Engineer: A phenylalanine juts from a helix beside an exposed strand on our target, the DRBM domain of Xenopus laevis interferon-inducible double-stranded RNA-dependent protein kinase activator A homolog B.

The target sequence is: TPIQLLHEFGTKTGNHPVYTLEKAEGQAHNPSFTFRLVIGDITSLGEGPSKKTPKQKAAEFALNILRG

The starting nanobody is: QVQLVESGGGLVQAGGSLRLSCAASGRTISNFVVGWYRQAPGKQRELVAAINSENVTLYGDFVKGRFTISRGNAKNTVYLQMNSLSVEDTAVYYCAAVDEKDIEGYRLTDRGYKYWGQGTQVTVSS

Co-folded model of the target and the binder:
């Protein structure tokens, strides 16, 4: 998963990812979560209907940028 | 097949704001990763902000919450709102884009962007 890959990237490079819940809104049956990811020199924001989805989206985009 | 044209640059006093636009023509870029990069004289080009097809955003650490990247509802335009500008933000700002399906693996380098704009100058005076 992108989260696992970013964890492994952090172990190798010393730049560990930090995830913070930025916003939680919407109704109980249709929630929207925004997570902030900070790693090294970048900050990424992801949004989705569960806490996992926005984390995974943010991690994936961060990997694209960091590994390139 | 895709042309990118940046606009909105110019001269602004420190503490001021500018909004940069990256207008695309040729194809719709809603499924592209679009990035803003900047380069000051004598410095390497550096990532300012990027946005993917799912509206996930990403910023360089020097941005510190001052800039916001977004897609326009009018289509085919990506914006960079720049607030609290300082002299260190003086640079040529470039828009770059690539179709997400063309990104090999999870790797997006400067060479991985297929399309680049001509750049727009941002000058911040004290």

Analyst: That residue is Phe61, with both chains numbered sequentially rather than by an antibody scheme. The binder's CDR1 and CDR2 gather around it, CDR2 pairs with the strand, and CDR3 reaches the helix's end. Every structure and change in binding here is computed, not measured.

Engineer: Is a variant with A50V, V56D, G105S and Y106Q worth synthesizing for tighter binding?

Analyst: No, it is predicted to bind worse. In the parent, our best design so far, Ala50 and Val56 touch target Phe61, while Tyr106 meets target Glu60 and Asn64. The variant cannot be placed reliably, and no single substitution can be blamed.

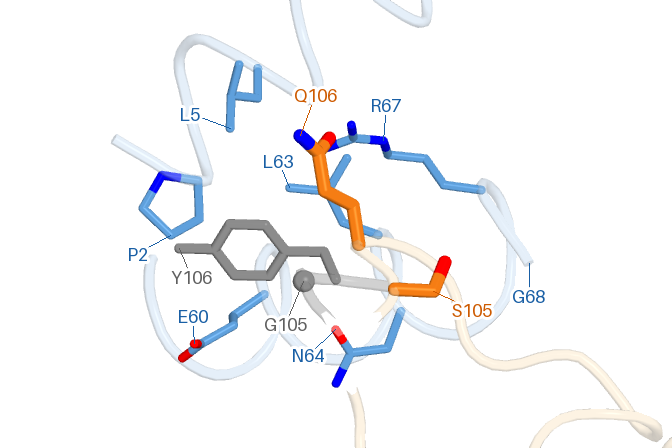
Y106Q and G105S are overlaid on the parent's pose near target Glu60 and Asn64, with old side chains gray, new ones orange and target residues blue. Only one of the repeated predictions is pictured each time, with dashes for its possible hydrogen bonds; the discussion ignores those that don't recur across predictions.

Engineer: What does R107N, in CDR3, do to complex formation?

Analyst: It is predicted to leave it essentially unaffected. Either residue only grazes target Asn64, Arg67 and Gly68, so there seems little to lose.

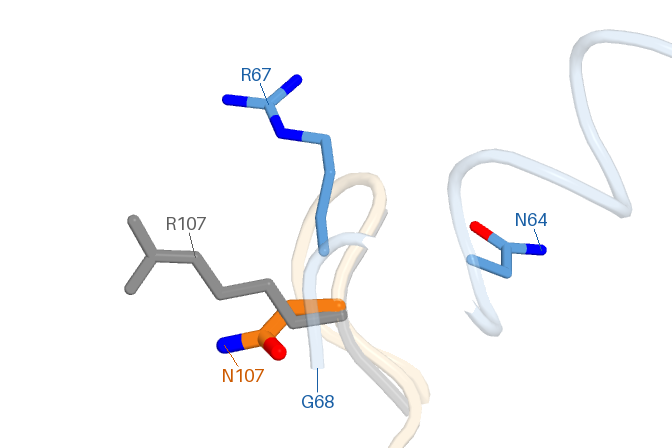
R107N is shown beside target Asn64, Arg67 and Gly68.

Engineer: With T57S, in CDR2, is binding tightened or loosened?

Analyst: Neither, as modelled. Both residues keep backbone hydrogen bonds to target Ser44 and Leu45, which apparently do not need threonine's methyl group.

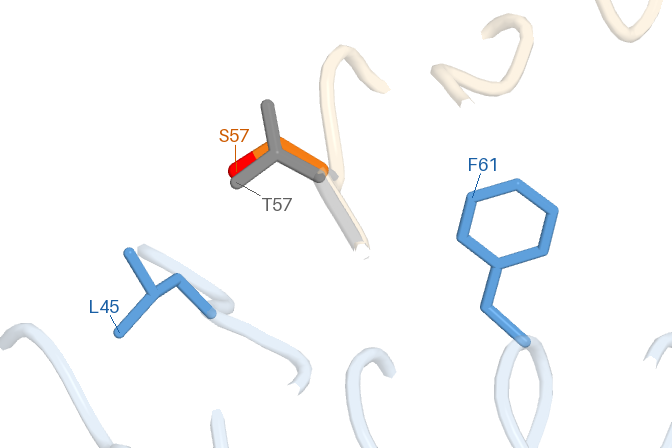
T57S is shown with target Leu45 and Phe61.

Engineer: Does E54V cost us any binding?

Analyst: Yes, a loss is predicted. CDR2's Glu54 rests against target Lys57, near the like-charged Glu60. Attraction to the lysine may outweigh that repulsion, but the variant's pose is too uncertain to tell.

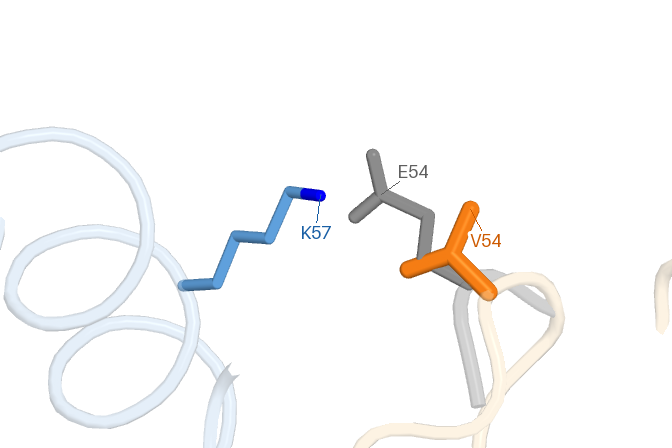
E54V is shown beside target Lys57.

Engineer: Does N52Y give better affinity than the parent has?

Analyst: No, poorer predicted affinity. CDR2's Asn52 sits against target Phe61, where a tyrosine ring may not fit, though no dependable pose confirms that.

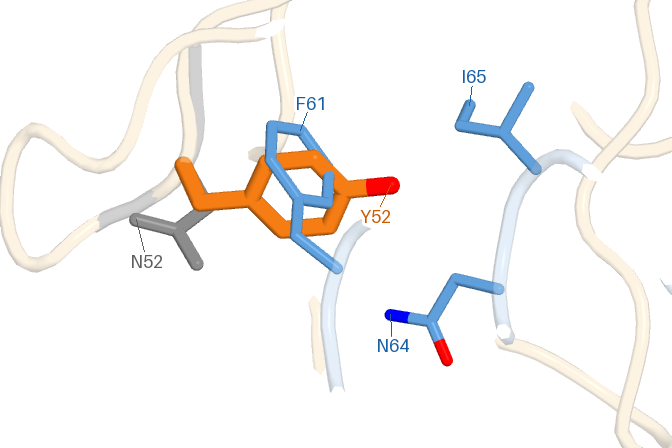
N52Y is overlaid on the parent's pose near target Phe61, Asn64 and Ile65.

Engineer: Does Y59F reduce affinity?

Analyst: No, predicted affinity seems steady. This CDR2 position pairs backbone to backbone with target Thr43, with or without the hydroxyl. The starting design remains the parent.

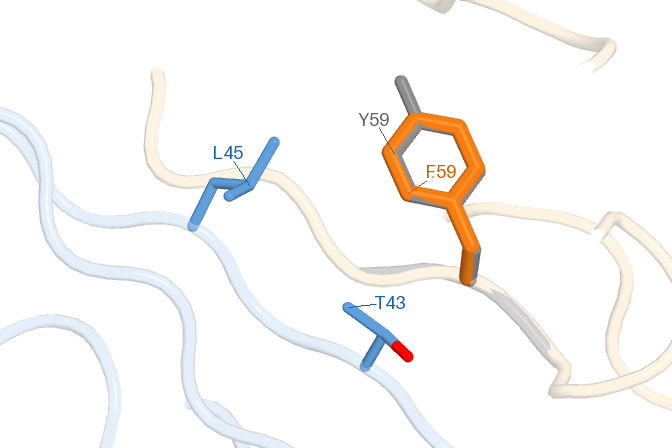
Y59F is shown with target Thr43 and Leu45.

Engineer: Is V56T worth synthesizing?

Analyst: Likely yes: predicted binding improves, and it becomes the parent. Threonine touches target Lys57 and Phe61 just as valine does, so the contacts do not explain the gain. A hydroxyl in a side chain of similar size may better suit the nearby lysine and strand edge.

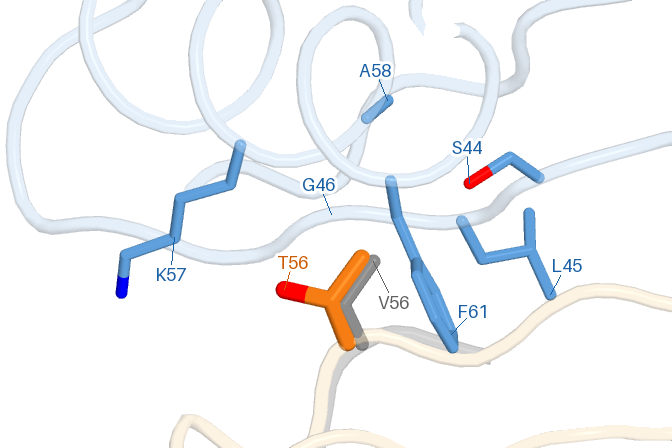
V56T is shown with target Ser44, Lys57 and Phe61.

Engineer: How does T56I affect complex formation?

Analyst: It is predicted to be disfavoured, so Thr56 stays. No trustworthy pose emerges, but isoleucine may be too bulky or too nonpolar for threonine's place against target Lys57 and Phe61.

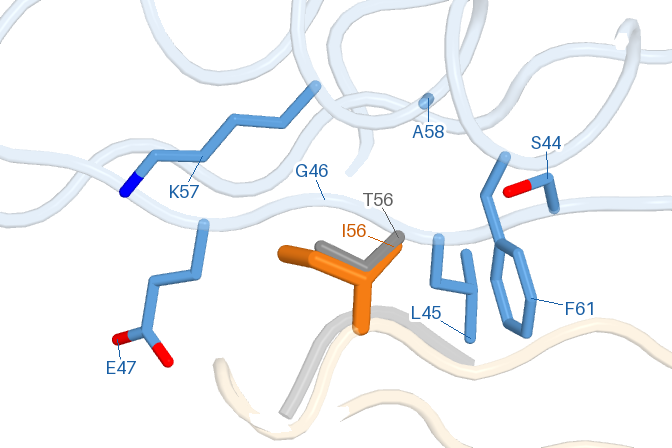
T56I is shown with target Gly46, Lys57 and Phe61.

Engineer: Does Y106G tighten or loosen binding?

Analyst: It tightens it greatly in the prediction, and is carried forward. In this parent, Tyr106 leans on target Leu5 and Leu63 and shares a backbone hydrogen bond with Asn64. Glycine only brushes Leu63, Asn64 and Arg67. Fewer contacts cannot explain a gain by themselves; perhaps glycine's small size and flexible backbone let CDR3 settle more comfortably.

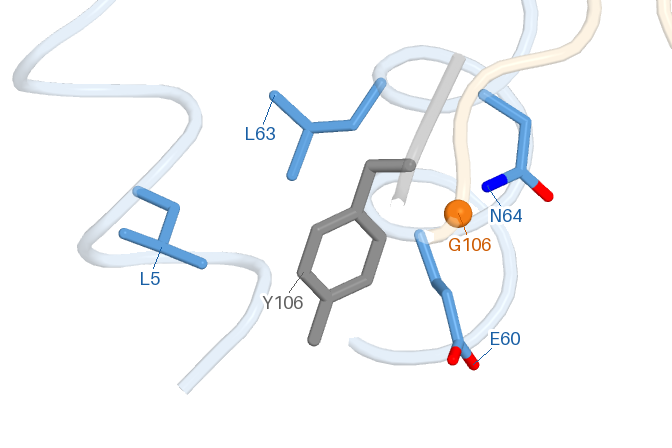
Y106G is shown with target Leu5, Leu63 and Asn64.

Engineer: Do V33T, L58A, T109G and R111K together cost us anything?

Analyst: No, they gain predicted binding, and all four enter the parent. Thr33 keeps valine's contact with target Phe61. Ala58 still touches target Ser44 and Phe61 but gives up Ile42 and Ile65. Gly109 largely lets go of target Gly68, and position 111 has no lasting contact either way.

Elsewhere, binder Arg107 gains a hydrogen bond to the target's Arg67 backbone, and binder Leu108 settles against Phe61 and Asn64. Smaller side chains may allow closer seating, but this round isolates none of them.

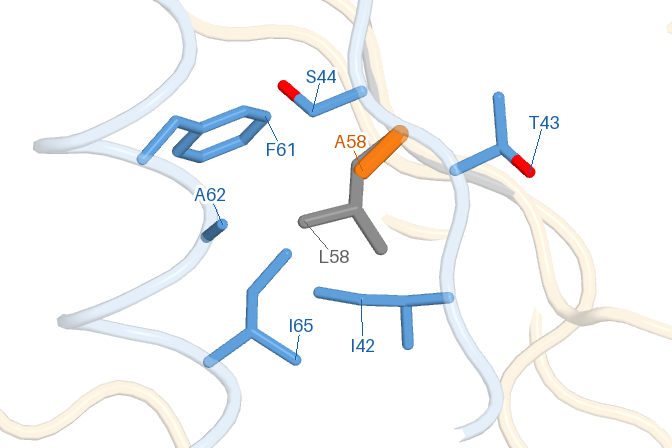
L58A is shown with target Ile42, Ser44, Phe61 and Ile65.

Engineer: Do Y59F, G105R, G106D and R107A give better affinity?

Analyst: No, computed affinity is poorer. Asp106 forms a salt bridge with target Arg67, but the hydrogen bonds that Gly106 and Arg107 make to that residue disappear. Phe59 loses tyrosine's contact with target Leu45, and Arg105 hardly reaches the target. The new charge pair apparently cannot cover the combined cost.

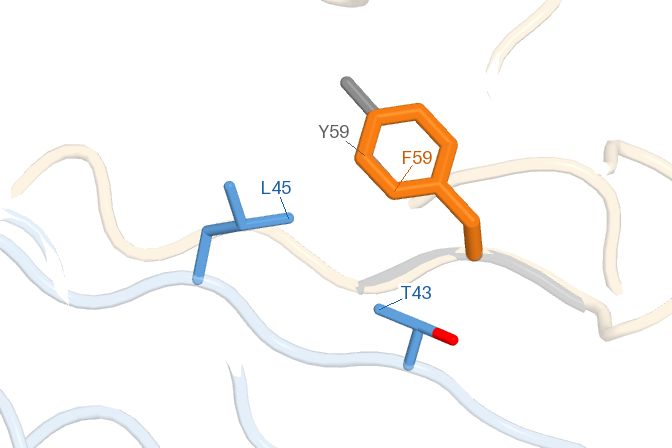
Y59F is shown beside target Thr43 and Leu45.

Engineer: Does G106E alone reduce affinity?

Analyst: Yes, predicted affinity falls sharply. Glutamate lands near target Glu60, and both positions 106 and 107 lose their hydrogen bonds to target Arg67. Charge repulsion and a disturbed loop may each contribute.

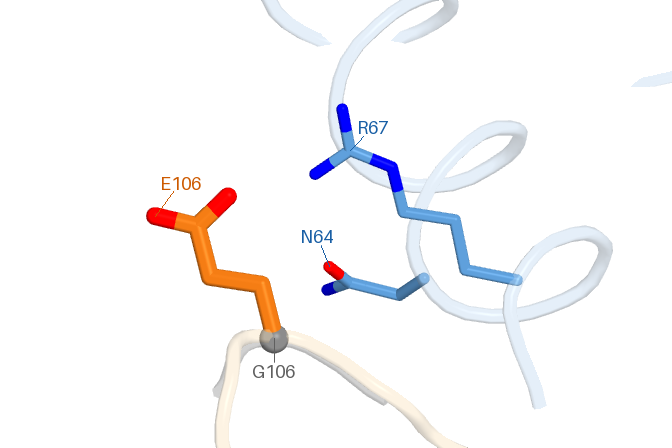
G106E is shown with target Asn64 and Arg67.

Engineer: Is L108Y worth making for tighter binding?

Analyst: No, it is expected to bind worse. Tyrosine keeps leucine's contacts with target Phe61, Asn64 and Ile65, but neighbouring Arg107 loses its hydrogen bond to target Arg67. The larger ring may nudge CDR3 aside.

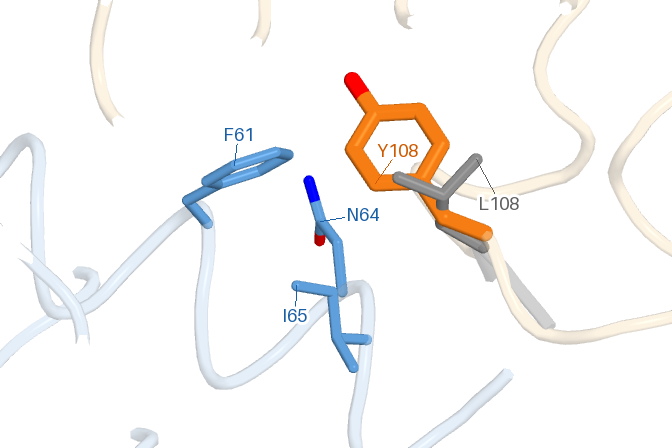
L108Y is shown with target Phe61, Asn64 and Ile65.

Engineer: What do T57W, A58L, G105W and R107G do to complex formation?

Analyst: It is predicted to be strongly disfavoured. Trp57 lies against target Leu45 and Glu47 but loses the bond to Ser44. Leu58 reaches target Ile65, and binder Glu54, Asn55 and Trp105 gain hydrogen bonds. However, Gly107 lacks arginine's hold on target Arg67, and Leu108 leaves target Phe61. The added bulk may reseat the binder, though the substitutions cannot be judged separately.

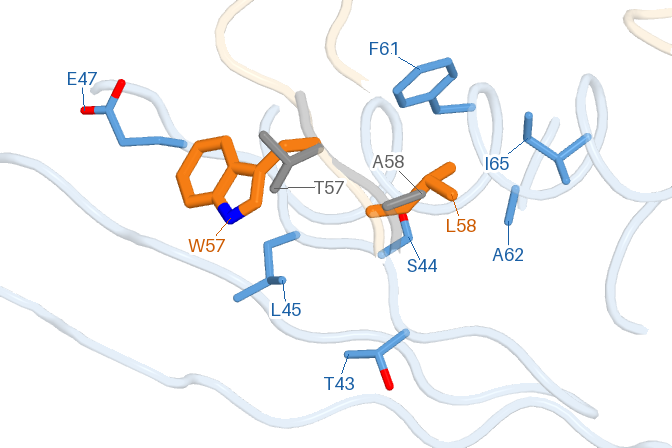
T57W and A58L are shown with target Ser44, Leu45, Glu47 and Phe61.

Engineer: With G106Y, is binding tightened or loosened?

Analyst: Greatly loosened, by the look of the prediction. Tyrosine touches target Leu5 and Glu60 and trades the backbone bond to Arg67 for one to Asn64. Binder Leu108 comes away from target Phe61 and Ile65, suggesting that the ring's contacts come at the expense of better ones.

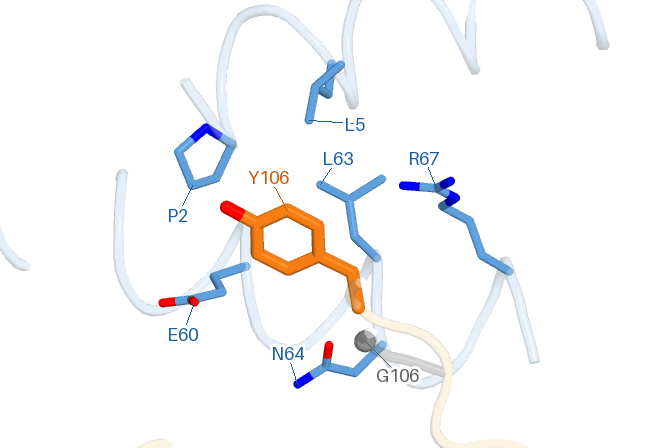
G106Y is shown with target Leu5, Glu60, Asn64 and Arg67.

Engineer: Does A58T cost us anything?

Analyst: Yes, a large loss of binding is predicted. Threonine adds contacts with target Ile42 and Ile65 and a hydrogen bond to Ser44. Yet binder Thr57 loses its own bond to Ser44, Tyr59 leaves target Leu45, and Leu108 leaves target Phe61. A branched side chain here may act as a wedge.

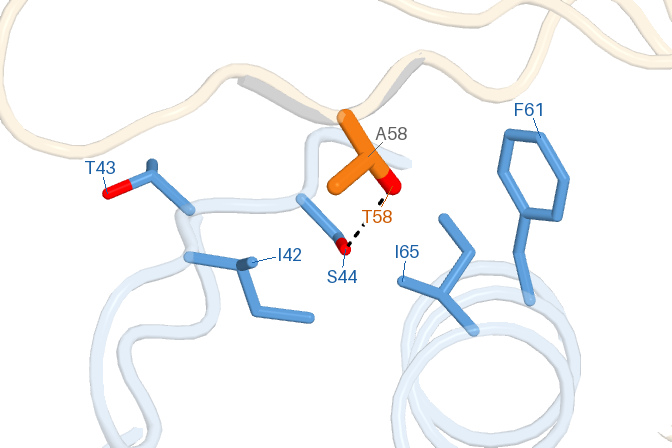
A58T is shown with target Ile42, Ser44, Phe61 and Ile65.

Engineer: Do A50I, I51F, Y59T and L108N improve on the parent's affinity?

Analyst: No, predicted affinity is poorer. Ile50 adds contact with target Ile65, Phe51 remains marginal, and CDR3 gains contacts with target Gly68. But Asn108 gives up target Phe61 and Ile65, Thr59 loses target Leu45, and framework Leu47 loses Ile65. Reduced hydrophobic packing is a plausible shared cause.

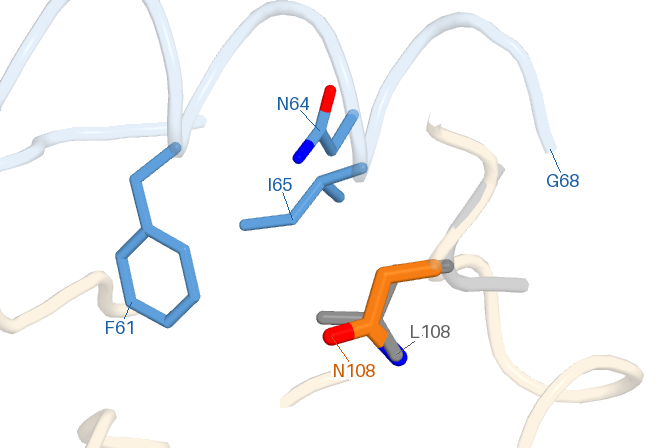
L108N is shown with target Phe61, Asn64, Ile65 and Gly68.

Engineer: Does G109L reduce affinity?

Analyst: Yes, modelled affinity decreases. Glycine skims target Gly68, whereas leucine finds no stable partner, although binder Arg107 now touches Gly68. The contacts offer no clear explanation.

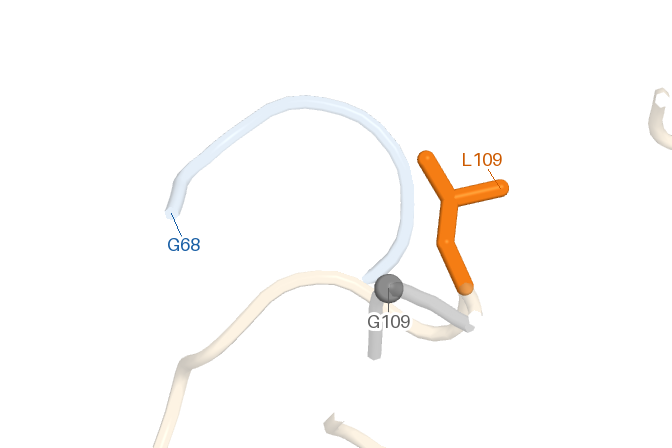
G109L is shown beside target Gly68.

Engineer: Which design comes out best overall?

Analyst: The one carrying V33T, V56T, L58A, Y106G, T109G and R111K. It has a confidently modelled interface and is predicted to bind far better than the start.

Its sequence is: QVQLVESGGGLVQAGGSLRLSCAASGRTISNFTVGWYRQAPGKQRELVAAINSENTTAYGDFVKGRFTISRGNAKNTVYLQMNSLSVEDTAVYYCAAVDEKDIEGGRLGDKGYKYWGQGTQVTVSS

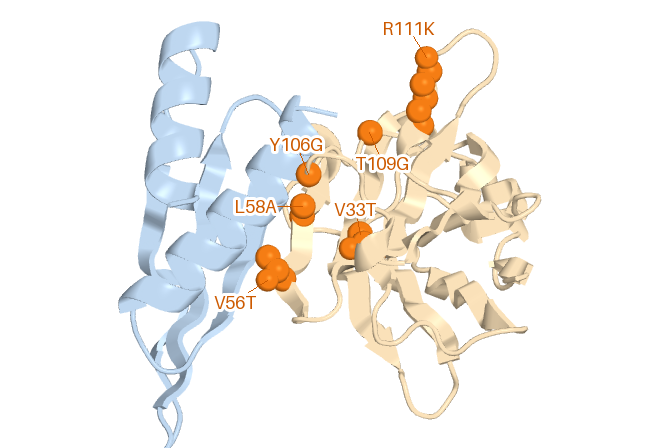
The whole final complex is shown with the target pale blue, the binder pale orange and side chains that differ from the start as orange spheres.

Engineer: So what does this target want from a binder?

Analyst: The predictions favour compact side chains around target Phe61: binder Thr33, Ala50, Asn52, Thr56 and Ala58. Threonine beats valine and isoleucine at 56, and alanine far outdoes threonine at 58. Binder Thr57, Tyr59 and Asp61 pair through their backbones with target Leu45, Thr43 and Asp41, and conservative substitutions at 57 and 59 look harmless in the starting design.

In CDR3, they favour glycine at 106 and a hydrophobic leucine at 108 against target Phe61, Asn64 and Ile65. Binder Arg107 holds target Arg67 in the final design, though its value there is never isolated. They disfavour tyrosine or glutamate at 106, valine at 54, and extra bulk at 52, 56, 58, 108 or 109. A side chain that adds contacts of its own can still lower predicted binding if its neighbours lose theirs.